The target is a helix-hairpin-helix domain-containing protein from Actinomycetota.

Target sequence: MKKPKKSNQDLDISQAELDRYESLDREWREYGISAPARRALVDAKLYKVSDLRKISQSDLEDLHGMGKSAVARLKVLMNAKKIKFLP

Starting nanobody, numbered sequentially like the target: QVQLVESGGGLVQAGGSLRLSCTASGRTEDILLLAWFRQAPGKEREFLATVTFSGDITYYMDSVKGRFTISRDKGKNTVYLQMDSLKPEDTAVYYCTAVDEDHLDLPYWGQGTQVTVSS

Folding the sequences together gives this model.
């Protein structure tokens, strides 16, 4: 049977999965981080700015959905809170 | 190498407004966003607001949200901070900074511009 619409694949994420992201990404939402970047952070078990001590910048940049502008905003937030990436 | 120059600071009465400018020059093609910080005497530097270099995405800290507006002039390497409803607590040196792709830290800062709000 043919797949009737391509957009249905993009919406295959269950409501339970969407609810899980929303329960974990509140701090990122408060800082205006984009939805793809928030999902990347949550999948990496990073839920707040202080958690960025747990990852190197190169590994953060390699996360699927993590764009250059999101990384740049995270770097400003890290500077403001005196948080450093792993070496 | 990027140089940042702030201007537009001065003395203003409480309730008044000021518009700060930050102009970037040098190798600006790798700048991803610009941000405003301030530092009051005897306090640590405080992050205020940021804008993407395209000018379309802004973010504000709660302390200034609703009173300050950050924007970028299209076609120029200039970022503005419009400051309204100023309070004596806003007295500080205001700095702009730029974030690029290459550096881990924030290496580019202006010299700062003084804002003084009298009661």
């Amino acid at each position: 049977m043919k797949k009737p619409k391509k957009s249905n694949q993009d919406l295959d994420i269950s409501q339970a999965e969407l609810d899980r992201y929303e329960s974990l990404d509140r701090e990122w939402r408060e800082y205006g981080i984009s939805a793809p970047a928030r999902r990347a952070l949550v999948d990496a078990k990073l839920y707040k700015v202080s958690d960025l001590r747990k990852i190197s910048q190169s590994d953060l940049e390699d996360l699927h959905g993590m764009g250059k502008s999101a990384v740049a905003r995270l770097k400003v937030l890290m500077n403001a809170k005196k948080i450093k990436f792993l070496p | 190498q990027v140089q940042l120059v702030e201007s537009g600071g001065g003395l203003v009465q409480a309730g008044g407004s000021l518009r700060l400018s930050c102009t970037a020059s040098g190798r600006t093609e790798d700048i991803l966003l610009l941000a405003w910080f301030r530092q009051a005497p005897g306090k640590e530097r405080e992050f205020l607001a940021t804008v993407t270099f395209s000018g379309d995405i802004t973010y504000y800290m709660d302390s200034v949200k609703g009173r300050f507006t950050i924007s970028r002039d299209k076609g120029k390497n200039t970022v503005y901070l419009q400051m309204d409803s100023l309070k004596p607590e806003d007295t500080a040196v205001y700095y702009c900074t730029a974030v690029d792709e290459d550096h881990l830290d924030l290496p580019y800062w202006g010299q700062g511009t003084q804002v003084t709000v009298s009661s």

All structures here are computed, and every verdict on binding is a prediction from a modelled interface, not a measurement.

## Mutant 1

Problem: What happens when the nanobody takes Leu33 to Thr in CDR1 and Tyr59 to Phe in CDR2?

Solution: The pair is predicted to be tolerated, with no real change. Leu33 rests against target Ala72 and Arg73, whereas the smaller Thr only grazes Ala72 and Val76. Phe59 keeps the ring contact with target Tyr31 and adds Gly32 and Arg73, perhaps compensating. The starting design remains the current lead.

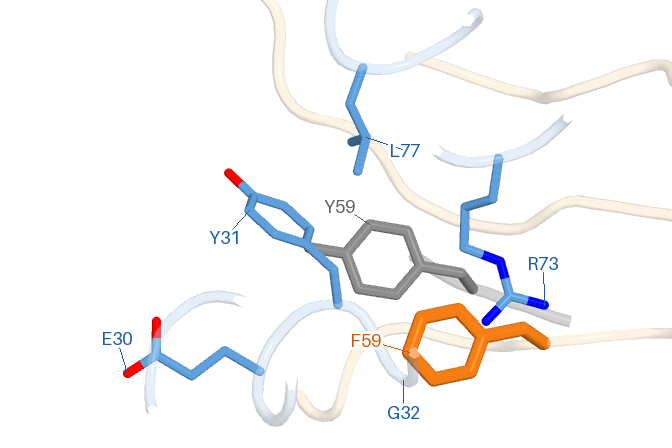
Tyr59 to Phe near target Tyr31, Gly32 and Arg73, with the old side chain gray, the new one orange and target residues blue. Throughout, dashed lines are the polar contacts of just the one model drawn; the text counts only contacts that most of the models share.

## Mutant 2

Problem: How does Leu33 to Asp fare alongside Leu106 to Ser in CDR3?

Solution: The modelled interface deteriorates. The leucines lie against target Ala72 and Arg73, and against Asn79, respectively. The mutant cannot be placed reliably, so any cost of putting a charge beside Ala72 is only inferred.

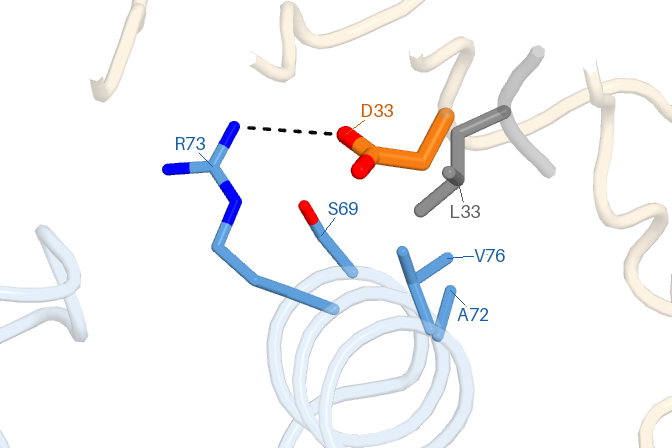
Leu33 to Asp near target Ser69, Ala72, Arg73 and Val76.

## Mutant 3

Problem: What follows from Leu33 to Phe with Glu101 to Pro in CDR3?

Solution: This is predicted to destabilize the complex. Proline cannot reproduce Glu101's salt bridge to target Lys68, and Phe may crowd Ala72, though no dependable binding geometry emerges to check either idea.

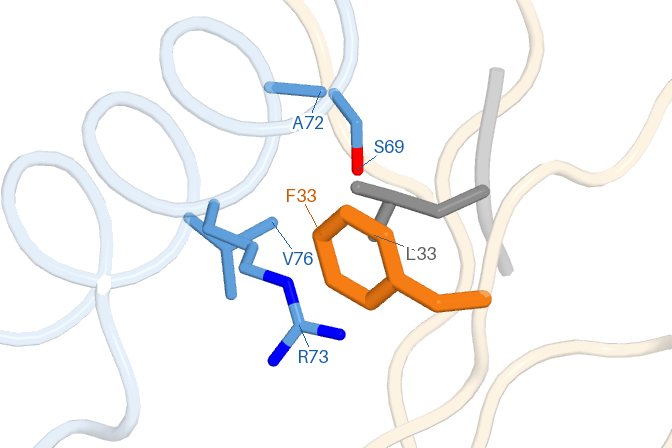
Leu33 to Phe near target Ala72, Arg73 and Val76.

## Mutant 4

Problem: What comes of Thr50 to Gln in CDR2, with Leu104 to Tyr and Leu106 to Asn in CDR3?

Solution: The result is a predicted loss. Originally Thr50 brushes target Arg73, Leu104 meets Gln57 and Leu106 meets Asn79. The mutant's placement is uncertain, leaving the cause open.

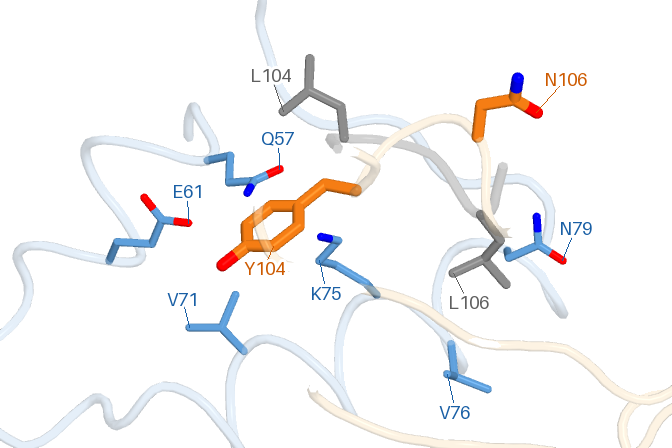
Leu104 to Tyr and Leu106 to Asn, overlaid on the earlier pose near target Gln57, Lys75 and Asn79.

## Mutant 5

Problem: What do Thr52 to Asp in CDR2 and Leu106 to Asp do together?

Solution: They are predicted to boost binding greatly. Like Thr, Asp52 only skims target Ser69 and Arg73, although its negative charge may suit the arginine. Asp106 gives up the contact with Asn79.

The nanobody also shifts. Its Phe47 leaves target Val76 and Ala80 for Tyr31, its Tyr59 reaches Gly32 and its Met61 reaches Glu30, while its Glu44 loses a salt bridge to Lys82. This reseating may explain the gain, which neither edit can claim alone. Both carry forward into the current lead.

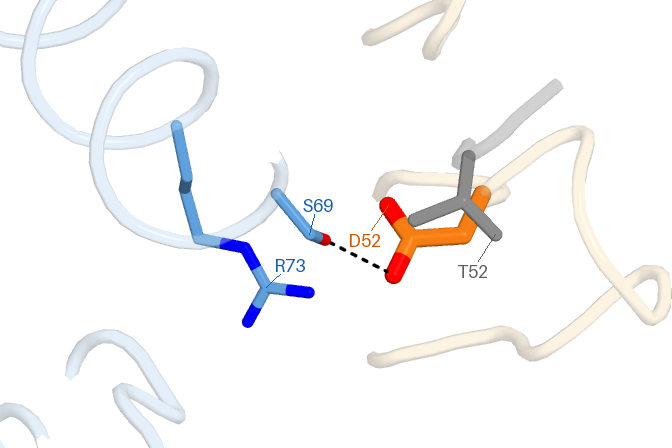
Thr52 to Asp near target Ser69 and Arg73.

## Mutant 6

Problem: What is the effect of Leu32 to Asn in CDR1 with Leu104 to Ile?

Solution: The modelled interface deteriorates sharply. In the current lead, Leu32 covers target Ala72 and residue 104 makes a backbone hydrogen bond to Lys75. Polar Asn may suit the alanine poorly, but the mutant's position is unresolved.

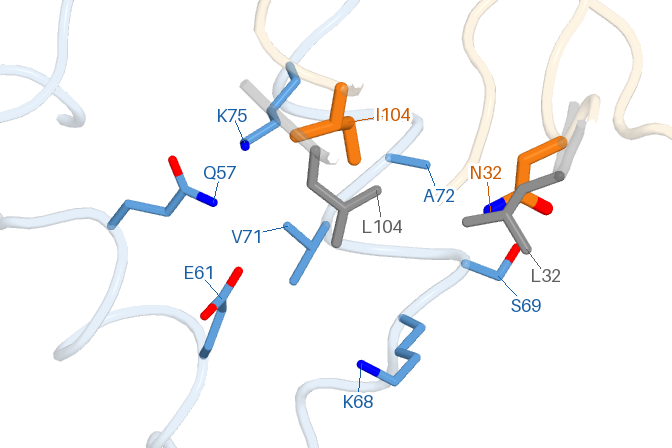
Leu32 to Asn and Leu104 to Ile near target Lys68, Ala72 and Lys75.

## Mutant 7

Problem: How does the complex respond to Leu32 to Met and Tyr59 to Glu?

Solution: The pair is predicted to be highly damaging, and yields no trustworthy arrangement. Tyr59 hydrogen-bonds to the backbone of target Arg29 and Glu30 and leans on Tyr31 and Gly32. Glu lacks the ring and could repel Glu30, while Met at least stays hydrophobic.

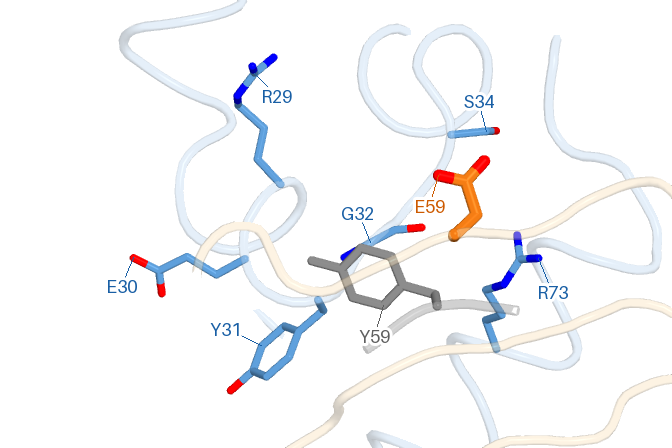
Tyr59 to Glu near target Arg29, Glu30, Tyr31 and Gly32.

## Mutant 8

Problem: What about Asp52 to Asn, Tyr59 to Phe and, in CDR3, Pro107 to Asn?

Solution: A large loss is predicted, with the docking left uncertain. The edits remove a charge near target Arg73, the hydroxyl that can bond to the Arg29 and Glu30 backbone, and a proline resting on Val76 and Asn79. Phe59 is tolerated in mutant 1, but that precedes the shift, so blame stays unassigned.

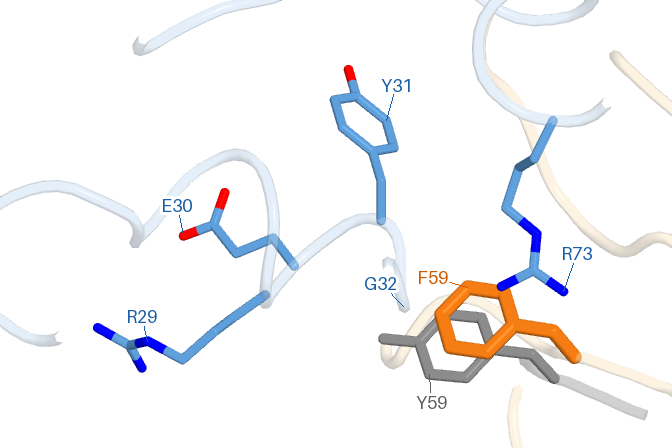
Tyr59 to Phe near target Arg29, Glu30 and Tyr31.

## Mutant 9

Problem: Where do Asp52 to Trp and Tyr59 to Asp lead?

Solution: They are predicted to diminish binding severely. Trp puts bulk where Asp sits near target Ser69 and Arg73, and Asp59 offers Tyr31 no ring. Either could matter, since no credible fit is found.

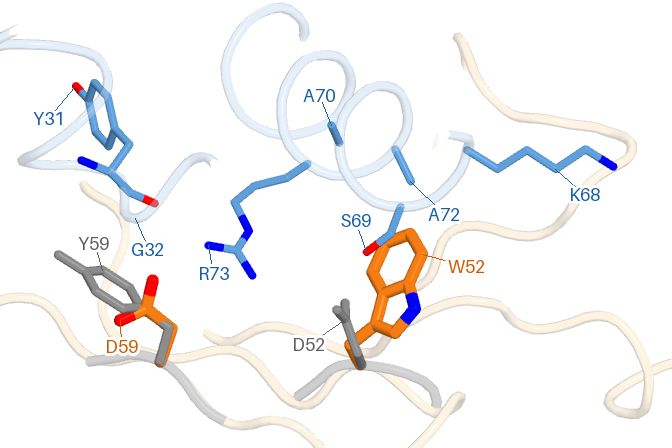
Asp52 to Trp and Tyr59 to Asp, overlaid on the earlier pose near target Tyr31, Ser69 and Arg73.

## Mutant 10

Problem: What results from Leu32 to Gln with Tyr59 to Glu?

Solution: This is predicted to destabilize the complex strongly, and the mutant's orientation is unclear. As in mutant 7, both the leucine at target Ala72 and the tyrosine at Tyr31 are gone, so their effects cannot be separated.

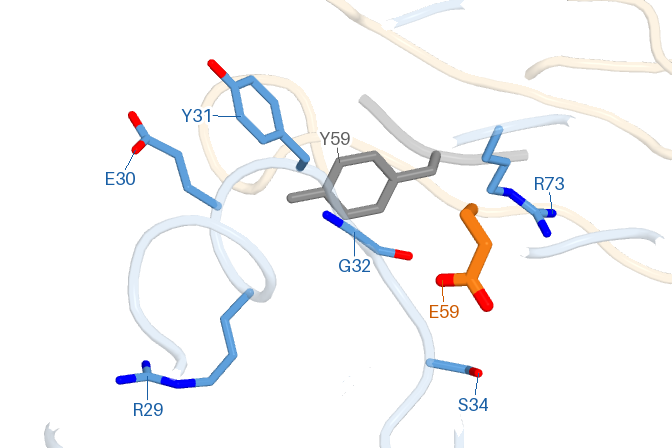
Tyr59 to Glu near target Glu30, Tyr31 and Gly32.

## Mutant 11

Problem: How do Val99 to Ser and Glu101 to Ser, both in CDR3, perform?

Solution: The prediction is a steep loss. Val99 sits on target Ala72, while Glu101 now only brushes Lys68. Serines supply neither a nonpolar surface nor a charge, a plausible cause that the unreliable model cannot confirm.

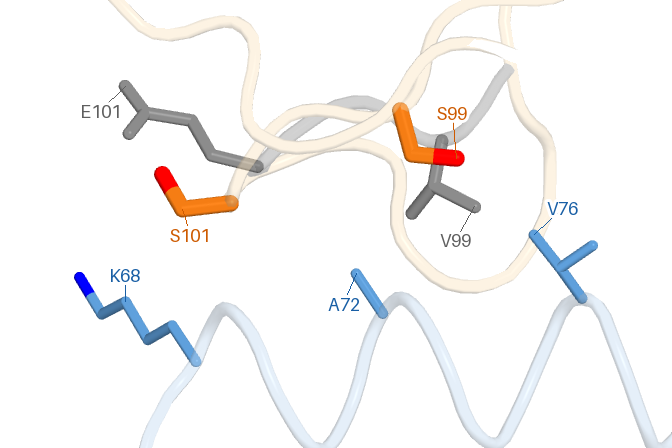
Val99 to Ser and Glu101 to Ser near target Lys68, Ala72 and Val76.

## Mutant 12

Problem: What do Glu29 to Ser in CDR1 and Glu101 to Asp bring?

Solution: The modelled interface improves greatly. The shorter Asp101 forms a salt bridge with target Lys68, which Glu was only grazing. Nanobody Leu33, Thr50 and Val99 also gain contacts with target Val76, Arg73 and Lys75, respectively. Residue 29 has no lasting contact either way, so the bridge is the likelier cause, though it is not isolated. Both edits join the current lead.

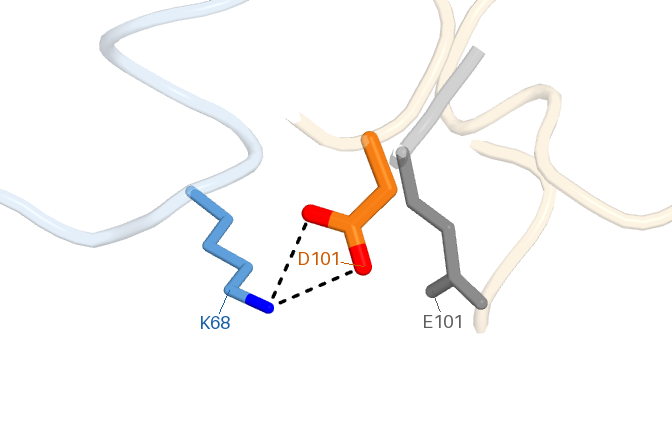
Glu101 to Asp near target Lys68.

## Mutant 13

Problem: What happens with Val99 to Ala and Pro107 to Ala?

Solution: The pair is predicted to diminish binding. Ala99 still meets target Ala72, and Ala107 still meets Val76 and Asn79, but both lose Lys75. New backbone hydrogen bonds from nanobody Asp100 and Asp102 to that lysine apparently fail to compensate.

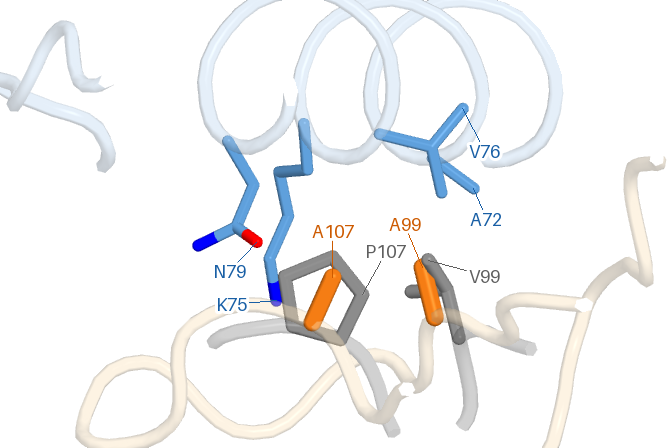
Val99 to Ala and Pro107 to Ala near target Ala72, Lys75, Val76 and Asn79.

## Mutant 14

Problem: How does Asp106 to Leu combine with Pro107 to Ala?

Solution: The combination is predicted to be very damaging. Leu106 takes over the proline's contacts with target Lys75, Val76 and Asn79, and Ala107 comes away. Despite some gains elsewhere, nanobody Phe47, Thr50 and Tyr59 lose target Tyr31, Arg73 and Gly32. The rigid proline may help hold the loop in register.

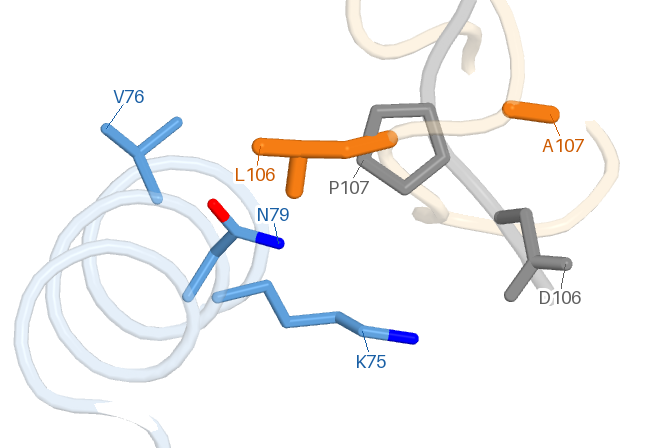
Asp106 to Leu and Pro107 to Ala near target Lys75, Val76 and Asn79, with the old binder overlaid on the new pose.

## Mutant 15

Problem: What follows from Tyr59 to Ser and Leu104 to Phe?

Solution: The modelled interface deteriorates heavily. Ser59 retains target Gly32 and hydrogen-bonds to Arg73, but loses Tyr31 and the bond to Glu30's backbone. Residue 104 makes no steady contact before or after, so the missing tyrosine is the likelier cause.

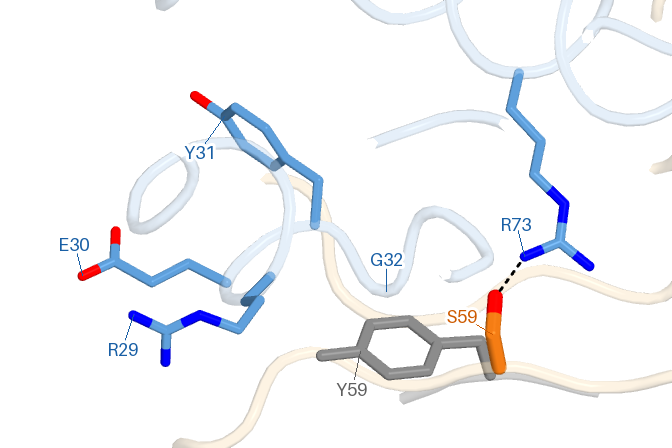
Tyr59 to Ser near target Glu30, Tyr31, Gly32 and Arg73.

## Mutant 16

Problem: What do Leu33 to Val and, in CDR3, Asp102 to Leu do?

Solution: They are predicted to destabilize the complex considerably. Leu33 spans target Ala72, Arg73 and Val76, whereas the shorter Val reaches only Ser69 and Ala72. Leu102 adds just a glancing contact with Lys75 and removes a negative charge facing a basic helix. Both edits could contribute.

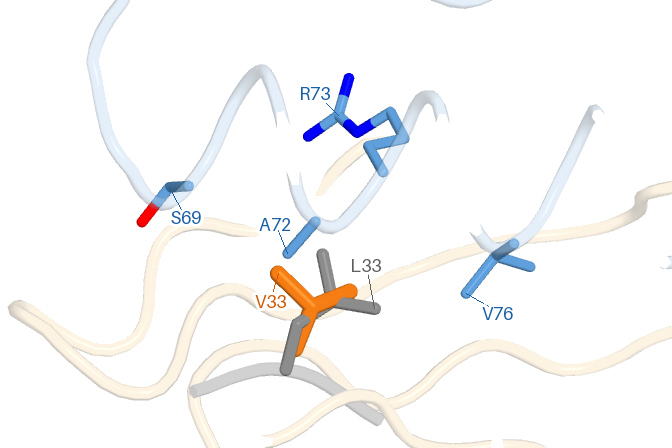
Leu33 to Val near target Ser69, Ala72, Arg73 and Val76.

## Mutant 17

Problem: How does Ile57 to Ser in CDR2 fare with Asp106 to Val?

Solution: A large loss is predicted. Residue 57 stays clear of the target and residue 106 still just skims Asn79, so their own contacts do not explain it. Elsewhere, nanobody Thr50 and Val99 lose target Arg73 and Lys75.

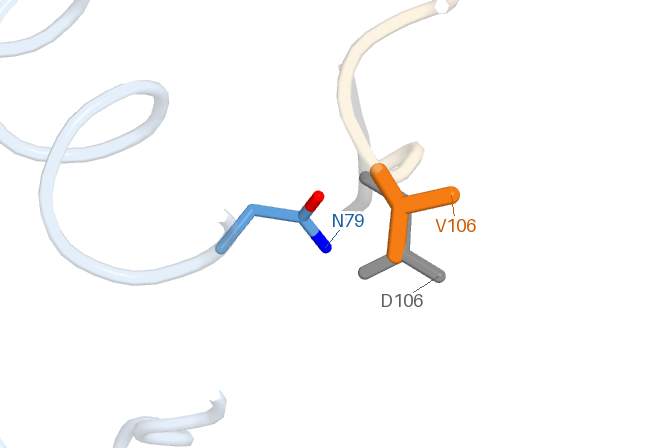
Asp106 to Val near target Asn79.

## Mutant 18

Problem: What comes of Val99 to Ala, Asp100 to Leu and Asp106 to Leu, all in CDR3?

Solution: The trio is predicted to be advantageous, and all three edits enter the current lead. Ala99 keeps target Ala72 but loses Lys75, residue 100 stays off the target, and residue 106 still grazes Asn79. The benefit may be indirect, as nanobody Leu32 gains target Lys68 and His103 gains Ser58. Ala99 and Leu106 each accompany Pro107 to Ala in earlier losses, which casts suspicion on removing the proline.

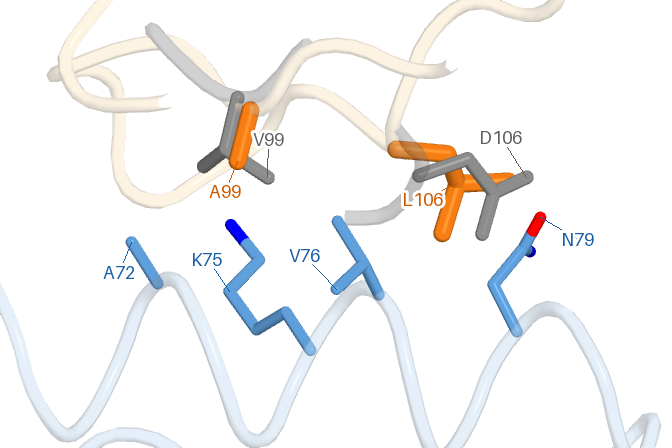
Val99 to Ala and Asp106 to Leu near target Ala72, Lys75, Val76 and Asn79.

## What the target wants

Mutant 18 is the best design overall, with a confidently modelled interface and a large predicted gain over the start. It carries Ser29, Asp52, Ala99, Leu100, Asp101 and Leu106.

Final sequence: QVQLVESGGGLVQAGGSLRLSCTASGRTSDILLLAWFRQAPGKEREFLATVDFSGDITYYMDSVKGRFTISRDKGKNTVYLQMDSLKPEDTAVYYCTAALDDHLDLPYWGQGTQVTVSS

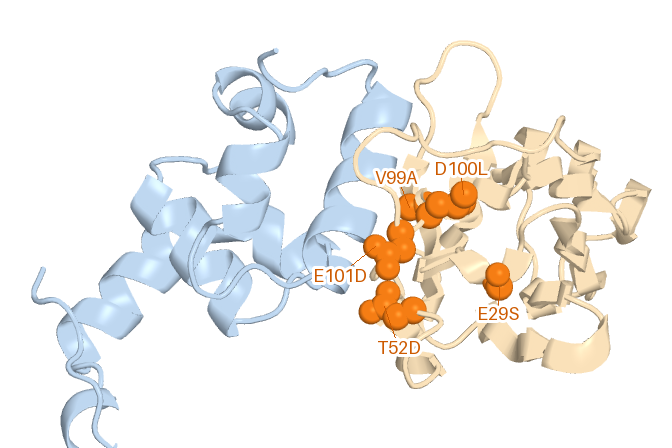
The final complex, with the target pale blue, the binder pale orange and side chains that differ from the start as orange spheres.

The predictions favor nonpolar cover along the target helix from Lys68 to Ala80. Nanobody Leu32, Leu33 and Ala99 surround target Ala72, framework Phe37 meets Val76, Leu77 and Ala80, and Pro107 rests on Lys75, Val76 and Asn79. Short acidic side chains suit the helix's positive charges, with nanobody Asp101 bridging to Lys68 and Asp52 to Arg73.

At target Glu30 to Gly32, they favor an aromatic ring that can also hydrogen-bond, supplied by nanobody Tyr59 and flanked by Phe47 and Met61. Hydrogen bonds from nanobody His103 to target Gln57 and Glu61, from Asp105 through the backbone to Lys75, and from Trp109 to Asn79 complete the interface.

The predictions disfavor mutants that put small or acidic residues at nanobody position 59, replace Leu32 or Pro107, or put Asp, Phe or Val at position 33. Every edit is tested with others, so these preferences remain inferences.